Target, a DUF2917 domain-containing protein from Bdellovibrio: MRKTDHFQLLKGEIYTQSKQDVGITCLTGNLWITQPGVGEDIVLSPGQYYWAEKSHGKLVLQALCDSSLQVSGCKAPGANYQMCTVISSRSGTA

Starting nanobody (VHH), numbered sequentially along the chain: EVQLVESGGGVVQPGGSLRLSCVASRITIENDFMAWYRQTPGNQRDWLATITYDGETYYADSVKGRFTVSRDNAKNTVYLQMNSLRPEDTALYYCRDNENGYWGQGTLVTVSS

The predicted pose of the binder on its target:
């Protein structure tokens, strides 16, 4: 299954993930990230990356202002590689 | 071609209710986040509500308690039930598939006495 390379979230908008590990790269705006198993909240600024492990509980991500982000199945910052999609179901070379 | 088609808009009195529908074609939405937005002329779009692939719901403060988002995956459809409508809810209402980035064309809701 191929995910969109870039998400847009408007101010206040929520995204969650509980099915799989995912990487989050903030492209514009600011993103507030929480997971129950992580002892502190994380705020991503543009260019910053967070790897959310499913084992740490439900990922909850909220846009603090109009934001854009990349969501990836790979444990590497900025990775939009075909190898990532094996975990997420679908190649990026469609 | 992938399409999201909103319907159910119309003219309603203050305090009234409407149910909007968003039917997807050429994509299956059951594993996607779906969201509702609205826009008035000359203003930016406002996020209203999100329903996750596993059925959890989130709402902007302006509509909490009045609007309910739901989904029927067998019909490839998302709904927005709008209760206790106010004149300030008058807007063009859009749905969006957040996983694929597609927007609908919008359905107009007018709340007037």
């Amino acid at each position: 299954m191929r995910k969109t390379d870039h998400f847009q979230l408007l101010k206040g908008e929520i995204y969650t993930q509980s099915k799989q590990d995912v990487g989050i790269t903030c492209l514009t705006g600011n993103l507030w990230i929480t997971q129950p198993g992580v002892g502190e909240d994380i705020v991503l600024s543009p260019g910053q990356y967070y790897w959310a492990e499913k084992s740490h509980g439900k990922l909850v991500l909220q846009a603090l202002c109009d934001s854009s982000l990349q969501v990836s199945g790979c444990k590497a910052p900025g990775a939009n590689y075909q190898m990532c999609t094996v975990i997420s179901s679908r190649s990026g070379t469609a | 071609e992938v399409q999201l088609v909103e319907s159910g808009g119309g003219v309603v009195q203050p305090g009234g209710s409407l149910r909007l529908s968003c039917v997807a074609s050429r994509i299956t939405i059951e594993n996607d986040f779906m969201a509702w937005y609205r826009q008035t002329p000359g203003n930016q779009r406002d996020w209203l509500a999100t329903i996750t692939y596993d059925g959890e719901t989130y709402y902007a403060d302006s509509v909490k308690g009045r609007f309910t988002v739901s989904r029927d995956n067998a019909k490839n459809t998302v709904y927005l039930q709008m209760n206790s409508l106010r004149p300030e809810d008058t807007a063009l209402y859009y749905c969006r598939d957040n996983e694929n980035g597609y927007w609908g064309q919008g359905t107009l809701v007018t709340v007037s006495s």

The site covers the target's strand residues His6 to Leu9 and Gly12 to Gln17, with nearby loop residues including Leu10, Lys19 and Lys58. The nanobody meets it with all three CDRs and with framework Tyr37 and Trp47, which lie against target Glu13. All structures and binding outcomes here are computed, not measured. Changes are always in the nanobody, and each round is compared with the parent sequence, the best design so far.

## Round 1

Tyr53→Ser + Glu56→Gln ranks far worse. In the parent, these CDR2 residues respectively pack against target Lys19 and form a salt bridge with target Lys58. The variant gives up a ring and a charge, and cannot be placed reliably.

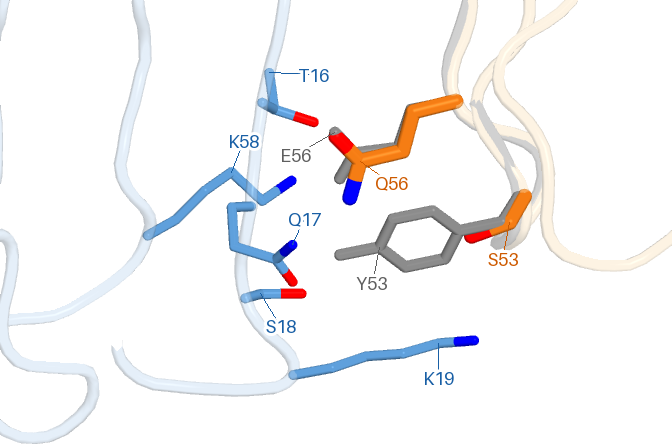
Tyr53→Ser + Glu56→Gln overlaid on the parent pose near target Lys19 and Lys58, with old side chains gray, new ones orange and target residues blue. In every panel, a dashed line is a polar contact in that particular model; the text counts only contacts that most of the models share.

## Round 2

With Ala35→Leu + Asn98→Glu, predicted affinity is much lower and the binding mode is uncertain. Ala35 in CDR1 grazes target Glu13, and Asn98 in CDR3 hydrogen-bonds to it. Leucine may crowd that acid, and glutamate may repel it.

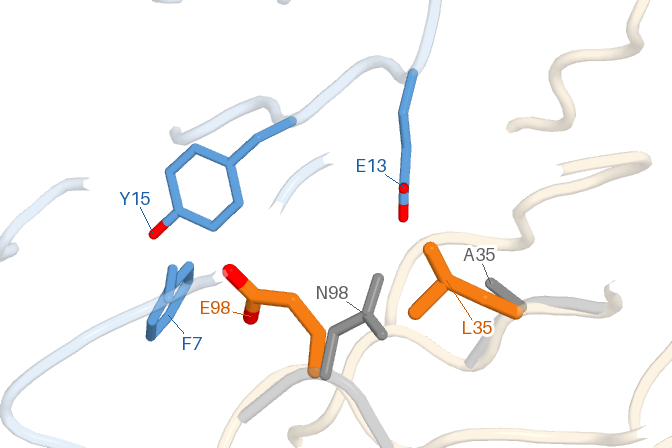
Ala35→Leu + Asn98→Glu on the parent pose, with target Phe7, Glu13 and Tyr15.

## Round 3

Thr50→Lys + Gly101→Asn is predicted to be strongly deleterious. Thr50 in CDR2 lightly touches target Glu13 and Ile14, while Gly101 in CDR3 has no persistent contact. No dependable complex emerges, perhaps because lysine is too long here or the loop needs glycine's flexibility.

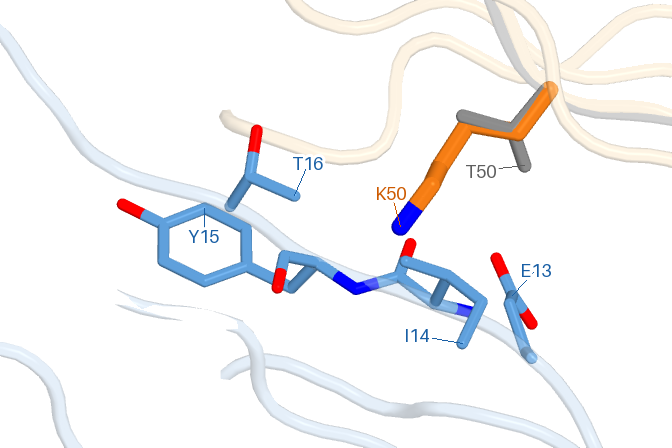
Thr50→Lys on the parent pose, with target Glu13 to Thr16.

## Round 4

Asn31→Asp + Asp32→Glu ranks higher and becomes the parent sequence. Neither CDR1 position holds a lasting target contact before or after, so direct contacts do not explain the gain. Elsewhere, nanobody Glu99 now packs against target Phe7, which suggests an indirect effect.

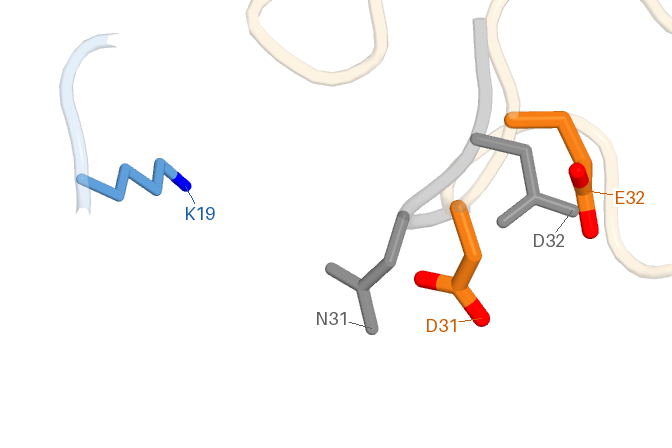
Asn31→Asp + Asp32→Glu, shown with target Lys19.

## Round 5

Tyr53→Glu + Tyr58→Gln is a much poorer predicted binder, with no well-defined pose. In the parent, Tyr53 hydrogen-bonds to target Gln17 and lies against target Lys19, while Tyr58, also in CDR2, covers target Ile14 and Thr16. Flexible polar side chains probably replace these broad rings badly.

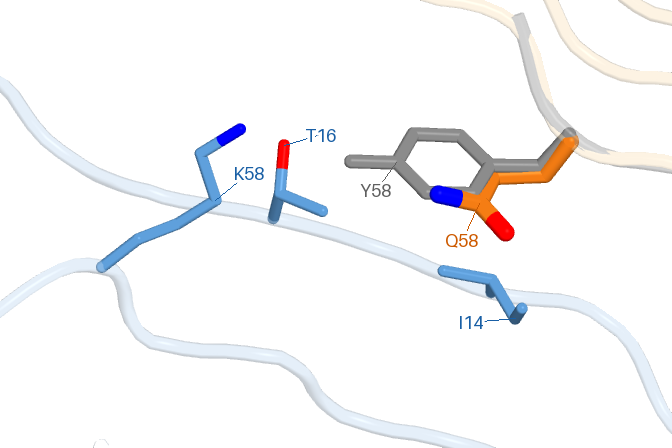
Tyr58→Gln on the parent pose, with target Ile14, Thr16 and Lys58.

## Round 6

Tyr53→His + Glu99→Gln ranks far lower, and its placement is unreliable. Histidine keeps a ring but may fall short of tyrosine's reach to target Gln17 and Lys19. Glutamine matches the size of Glu99, the CDR3 residue resting on target Phe7, but lacks its charge. Either change could be responsible.

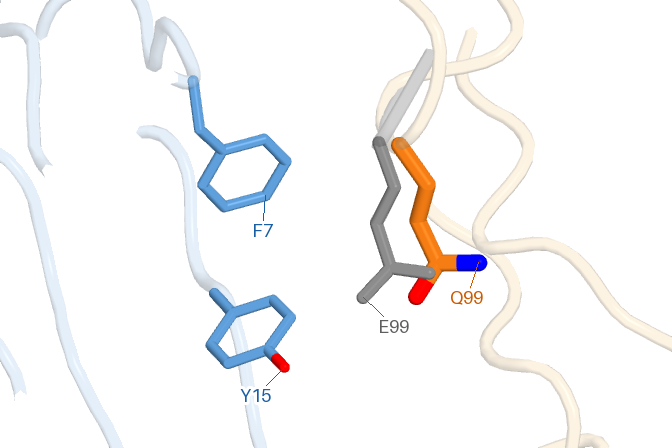
Glu99→Gln on the parent pose, with target Phe7 and Tyr15.

## Round 7

For Asp54→Lys + Glu99→Asp, predicted affinity is far lower, and the model settles on no clear pose. Asp54 in CDR2 forms a salt bridge with target Lys19, which a lysine would be expected to repel. Aspartate at 99 preserves the charge but shortens the side chain that meets target Phe7.

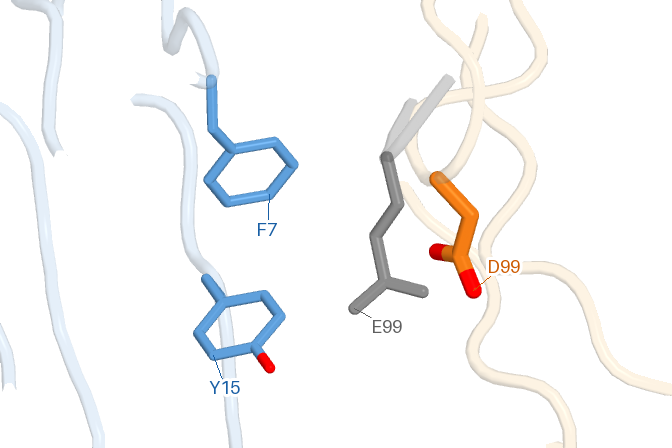
Glu99→Asp on the parent pose, with target Phe7 and Tyr15.

## Round 8

Thr50→Phe + Tyr53→Arg is predicted to be highly deleterious, leaving the docking uncertain. Phenylalanine may be too bulky where threonine just brushes target Glu13 and Ile14. Arginine brings positive charge to the position where tyrosine lay against target Lys19.

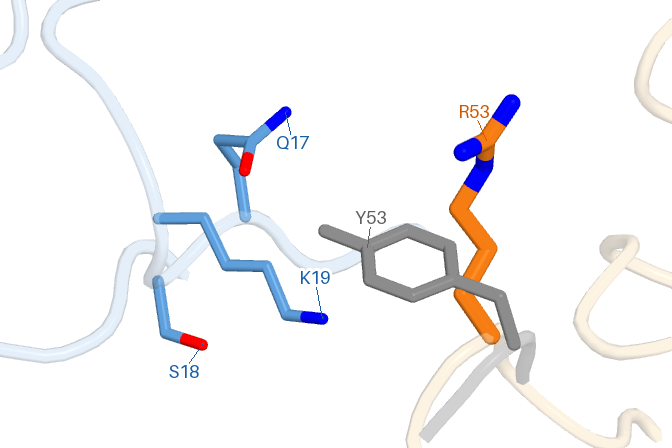
Tyr53→Arg on the parent pose, with target Gln17, Ser18 and Lys19.

## Round 9

Tyr58→Arg + Asn98→Arg ranks much worse, with no credible pose. The parent's Tyr58 rests on target Ile14 and Thr16, and its Asn98 touches target Phe7 while hydrogen-bonding to target Glu13. Arginine could in principle pair with that acid, but long charged side chains may suit neither packing site.

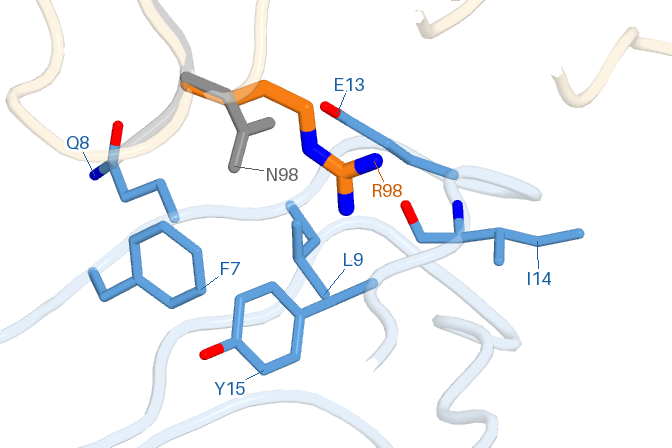
Asn98→Arg on the parent pose, with target Phe7, Glu13 and Tyr15.

## Round 10

Ala35→Leu + Tyr58→Leu gives a far poorer predicted binder that cannot be positioned with confidence. Leucine again adds bulk where Ala35 skims target Glu13. At 58 it is hydrophobic but lacks the flat face that tyrosine presents to target Ile14 and Thr16.

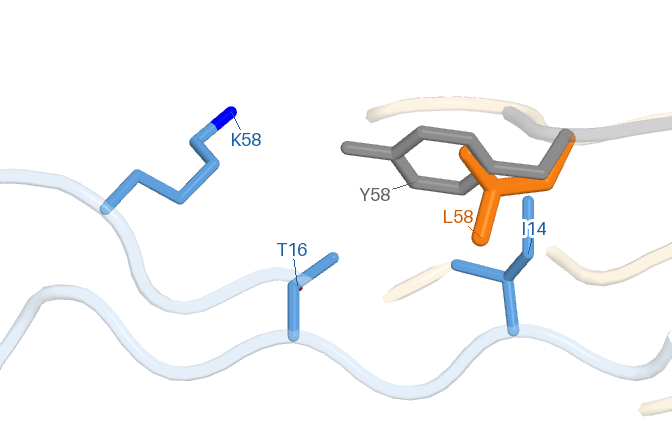
Tyr58→Leu on the parent pose, with target Ile14, Thr16 and Lys58.

## Round 11

Arg96→Lys + Asn98→Ser ranks far lower, and the predicted pose is doubtful. Arg96 in CDR3 hydrogen-bonds to the backbone of target Gln8, and lysine keeps its charge without its planar set of donors. Serine offers less surface than asparagine to target Phe7 and less reach toward target Glu13.

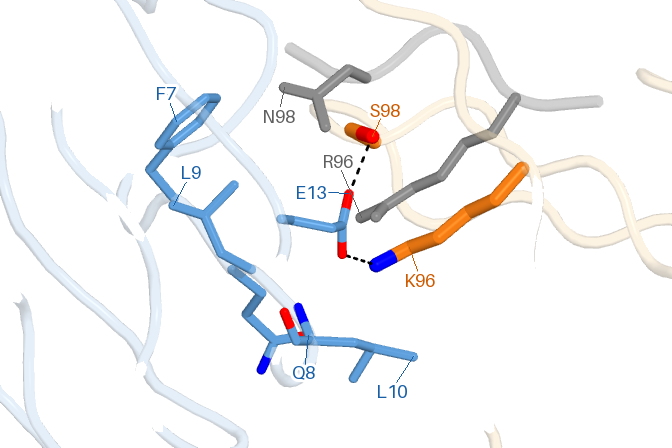
Arg96→Lys + Asn98→Ser, with target Phe7, Gln8 and Glu13.

## Round 12

Predicted affinity for Tyr53→Arg + Glu99→Leu is much lower, without a trustworthy pose. Leucine might seem a good partner for target Phe7, where Glu99 packs. Any benefit could be masked, however, by replacing the tyrosine that engages target Gln17 and Lys19.

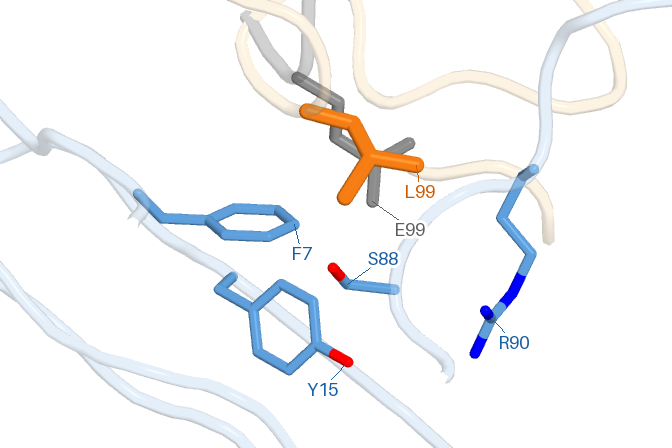
Glu99→Leu, with target Phe7 and Tyr15.

## Round 13

Asn98→Val + Asn100→Leu ranks far better and is carried forward as the parent sequence. Val98 keeps the packing on target Phe7 and gives up the hydrogen bond to target Glu13, which in the new parent forms a salt bridge with nanobody Arg96. A compact nonpolar side chain plausibly suits the phenyl ring better than an amide does. Position 100, also in CDR3, has no stable target contact before or after, but its share of the gain cannot be separated.

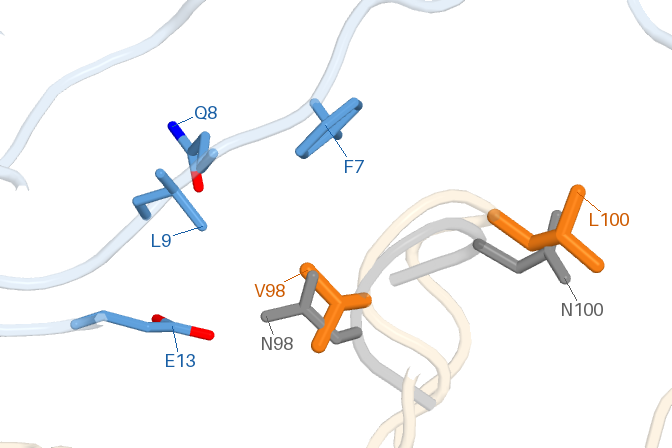
Asn98→Val + Asn100→Leu, with target Phe7, Gln8, Leu9 and Glu13.

## Round 14

Thr50→Val + Arg96→Thr is predicted to be severely deleterious, and no reliable complex forms. Valine preserves threonine's shape beside target Glu13 and Ile14, though not its hydroxyl. The likelier cause is losing Arg96, which bonds to both the target Gln8 backbone and the Glu13 carboxylate.

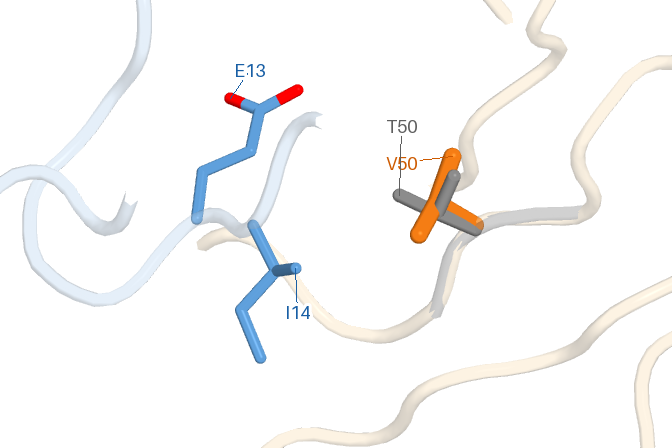
Thr50→Val on the parent pose, with target Glu13 and Ile14.

## Round 15

Tyr53→Ala + Asp54→Ala ranks worse. In the parent, Tyr53 engages target Gln17 and Lys19, and Asp54 hydrogen-bonds to target Ser18. Neither alanine keeps a regular contact, yet the decline is milder than in the earlier rounds that replaced Tyr53. Those rounds had different parents and accompanying changes, so the reason is unclear.

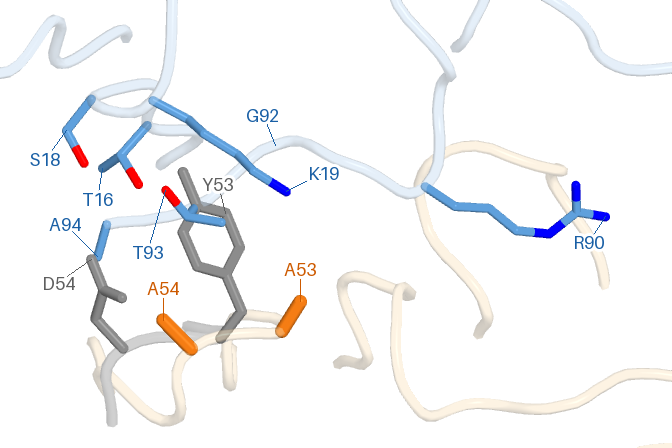
Tyr53→Ala + Asp54→Ala, with target Thr16, Ser18 and Lys19.

## Round 16

Phe33→Val + Val98→Ile is a much poorer predicted binder. Phe33 in CDR1 packs against target Tyr15 and Thr16, whereas valine only grazes Thr16. Ile98 still meets target Phe7, so the missing ring is the more probable cause. New contacts, from nanobody Thr52 to target Thr16 and a salt bridge from nanobody Asp54 to target Lys58, do not compensate.

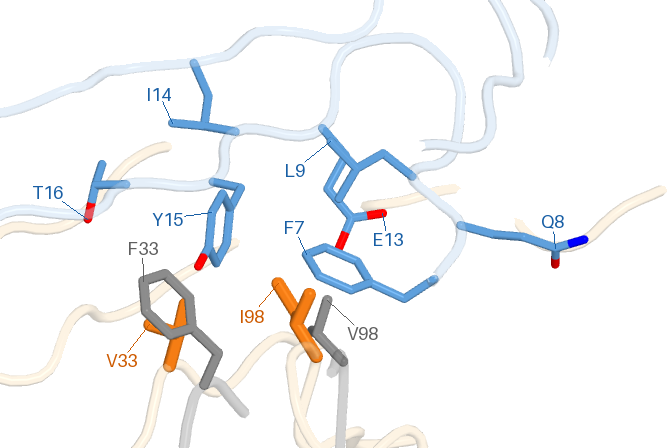
Phe33→Val + Val98→Ile, with target Phe7, Tyr15 and Thr16.

## Final design and target preferences

The best design is the Round 13 variant, which carries Asn31→Asp + Asp32→Glu + Asn98→Val + Asn100→Leu and ranks far above the start, with a confidently predicted interface: EVQLVESGGGVVQPGGSLRLSCVASRITIEDEFMAWYRQTPGNQRDWLATITYDGETYYADSVKGRFTVSRDNAKNTVYLQMNSLRPEDTALYYCRDVELGYWGQGTLVTVSS

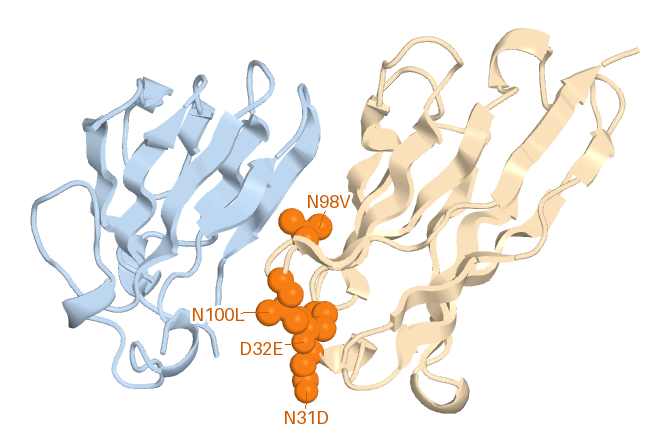
The final complex, with the target pale blue, the nanobody pale orange and side chains that differ from the start as orange spheres.

The predictions favor aromatic side chains along the target's Gly12 to Gln17 strand: nanobody Phe33 on target Tyr15 and Thr16, Tyr58 on target Ile14 and Thr16, and Tyr53 reaching target Gln17 and Lys19. Framework Tyr37 and Trp47, never varied, cover the region around target Glu13.

In CDR3, the preferred pattern is arginine at 96 for the target Gln8 backbone and Glu13, compact nonpolar valine at 98 against target Phe7, and glutamate at 99, which packs on target Phe7 and Tyr15 and hydrogen-bonds to the latter. In CDR2, acidic Asp54 and Glu56 meet target Ser18 and Lys58, respectively. Asp31, Glu32 and Leu100 accompany predicted gains without steady contacts of their own.

The predictions disfavor removing the aromatic rings or Arg96, adding bulk at 35 or 50, placing charge at 98, and putting positive residues near target Lys19. Because changes always came in pairs, each preference for a single position remains an inference.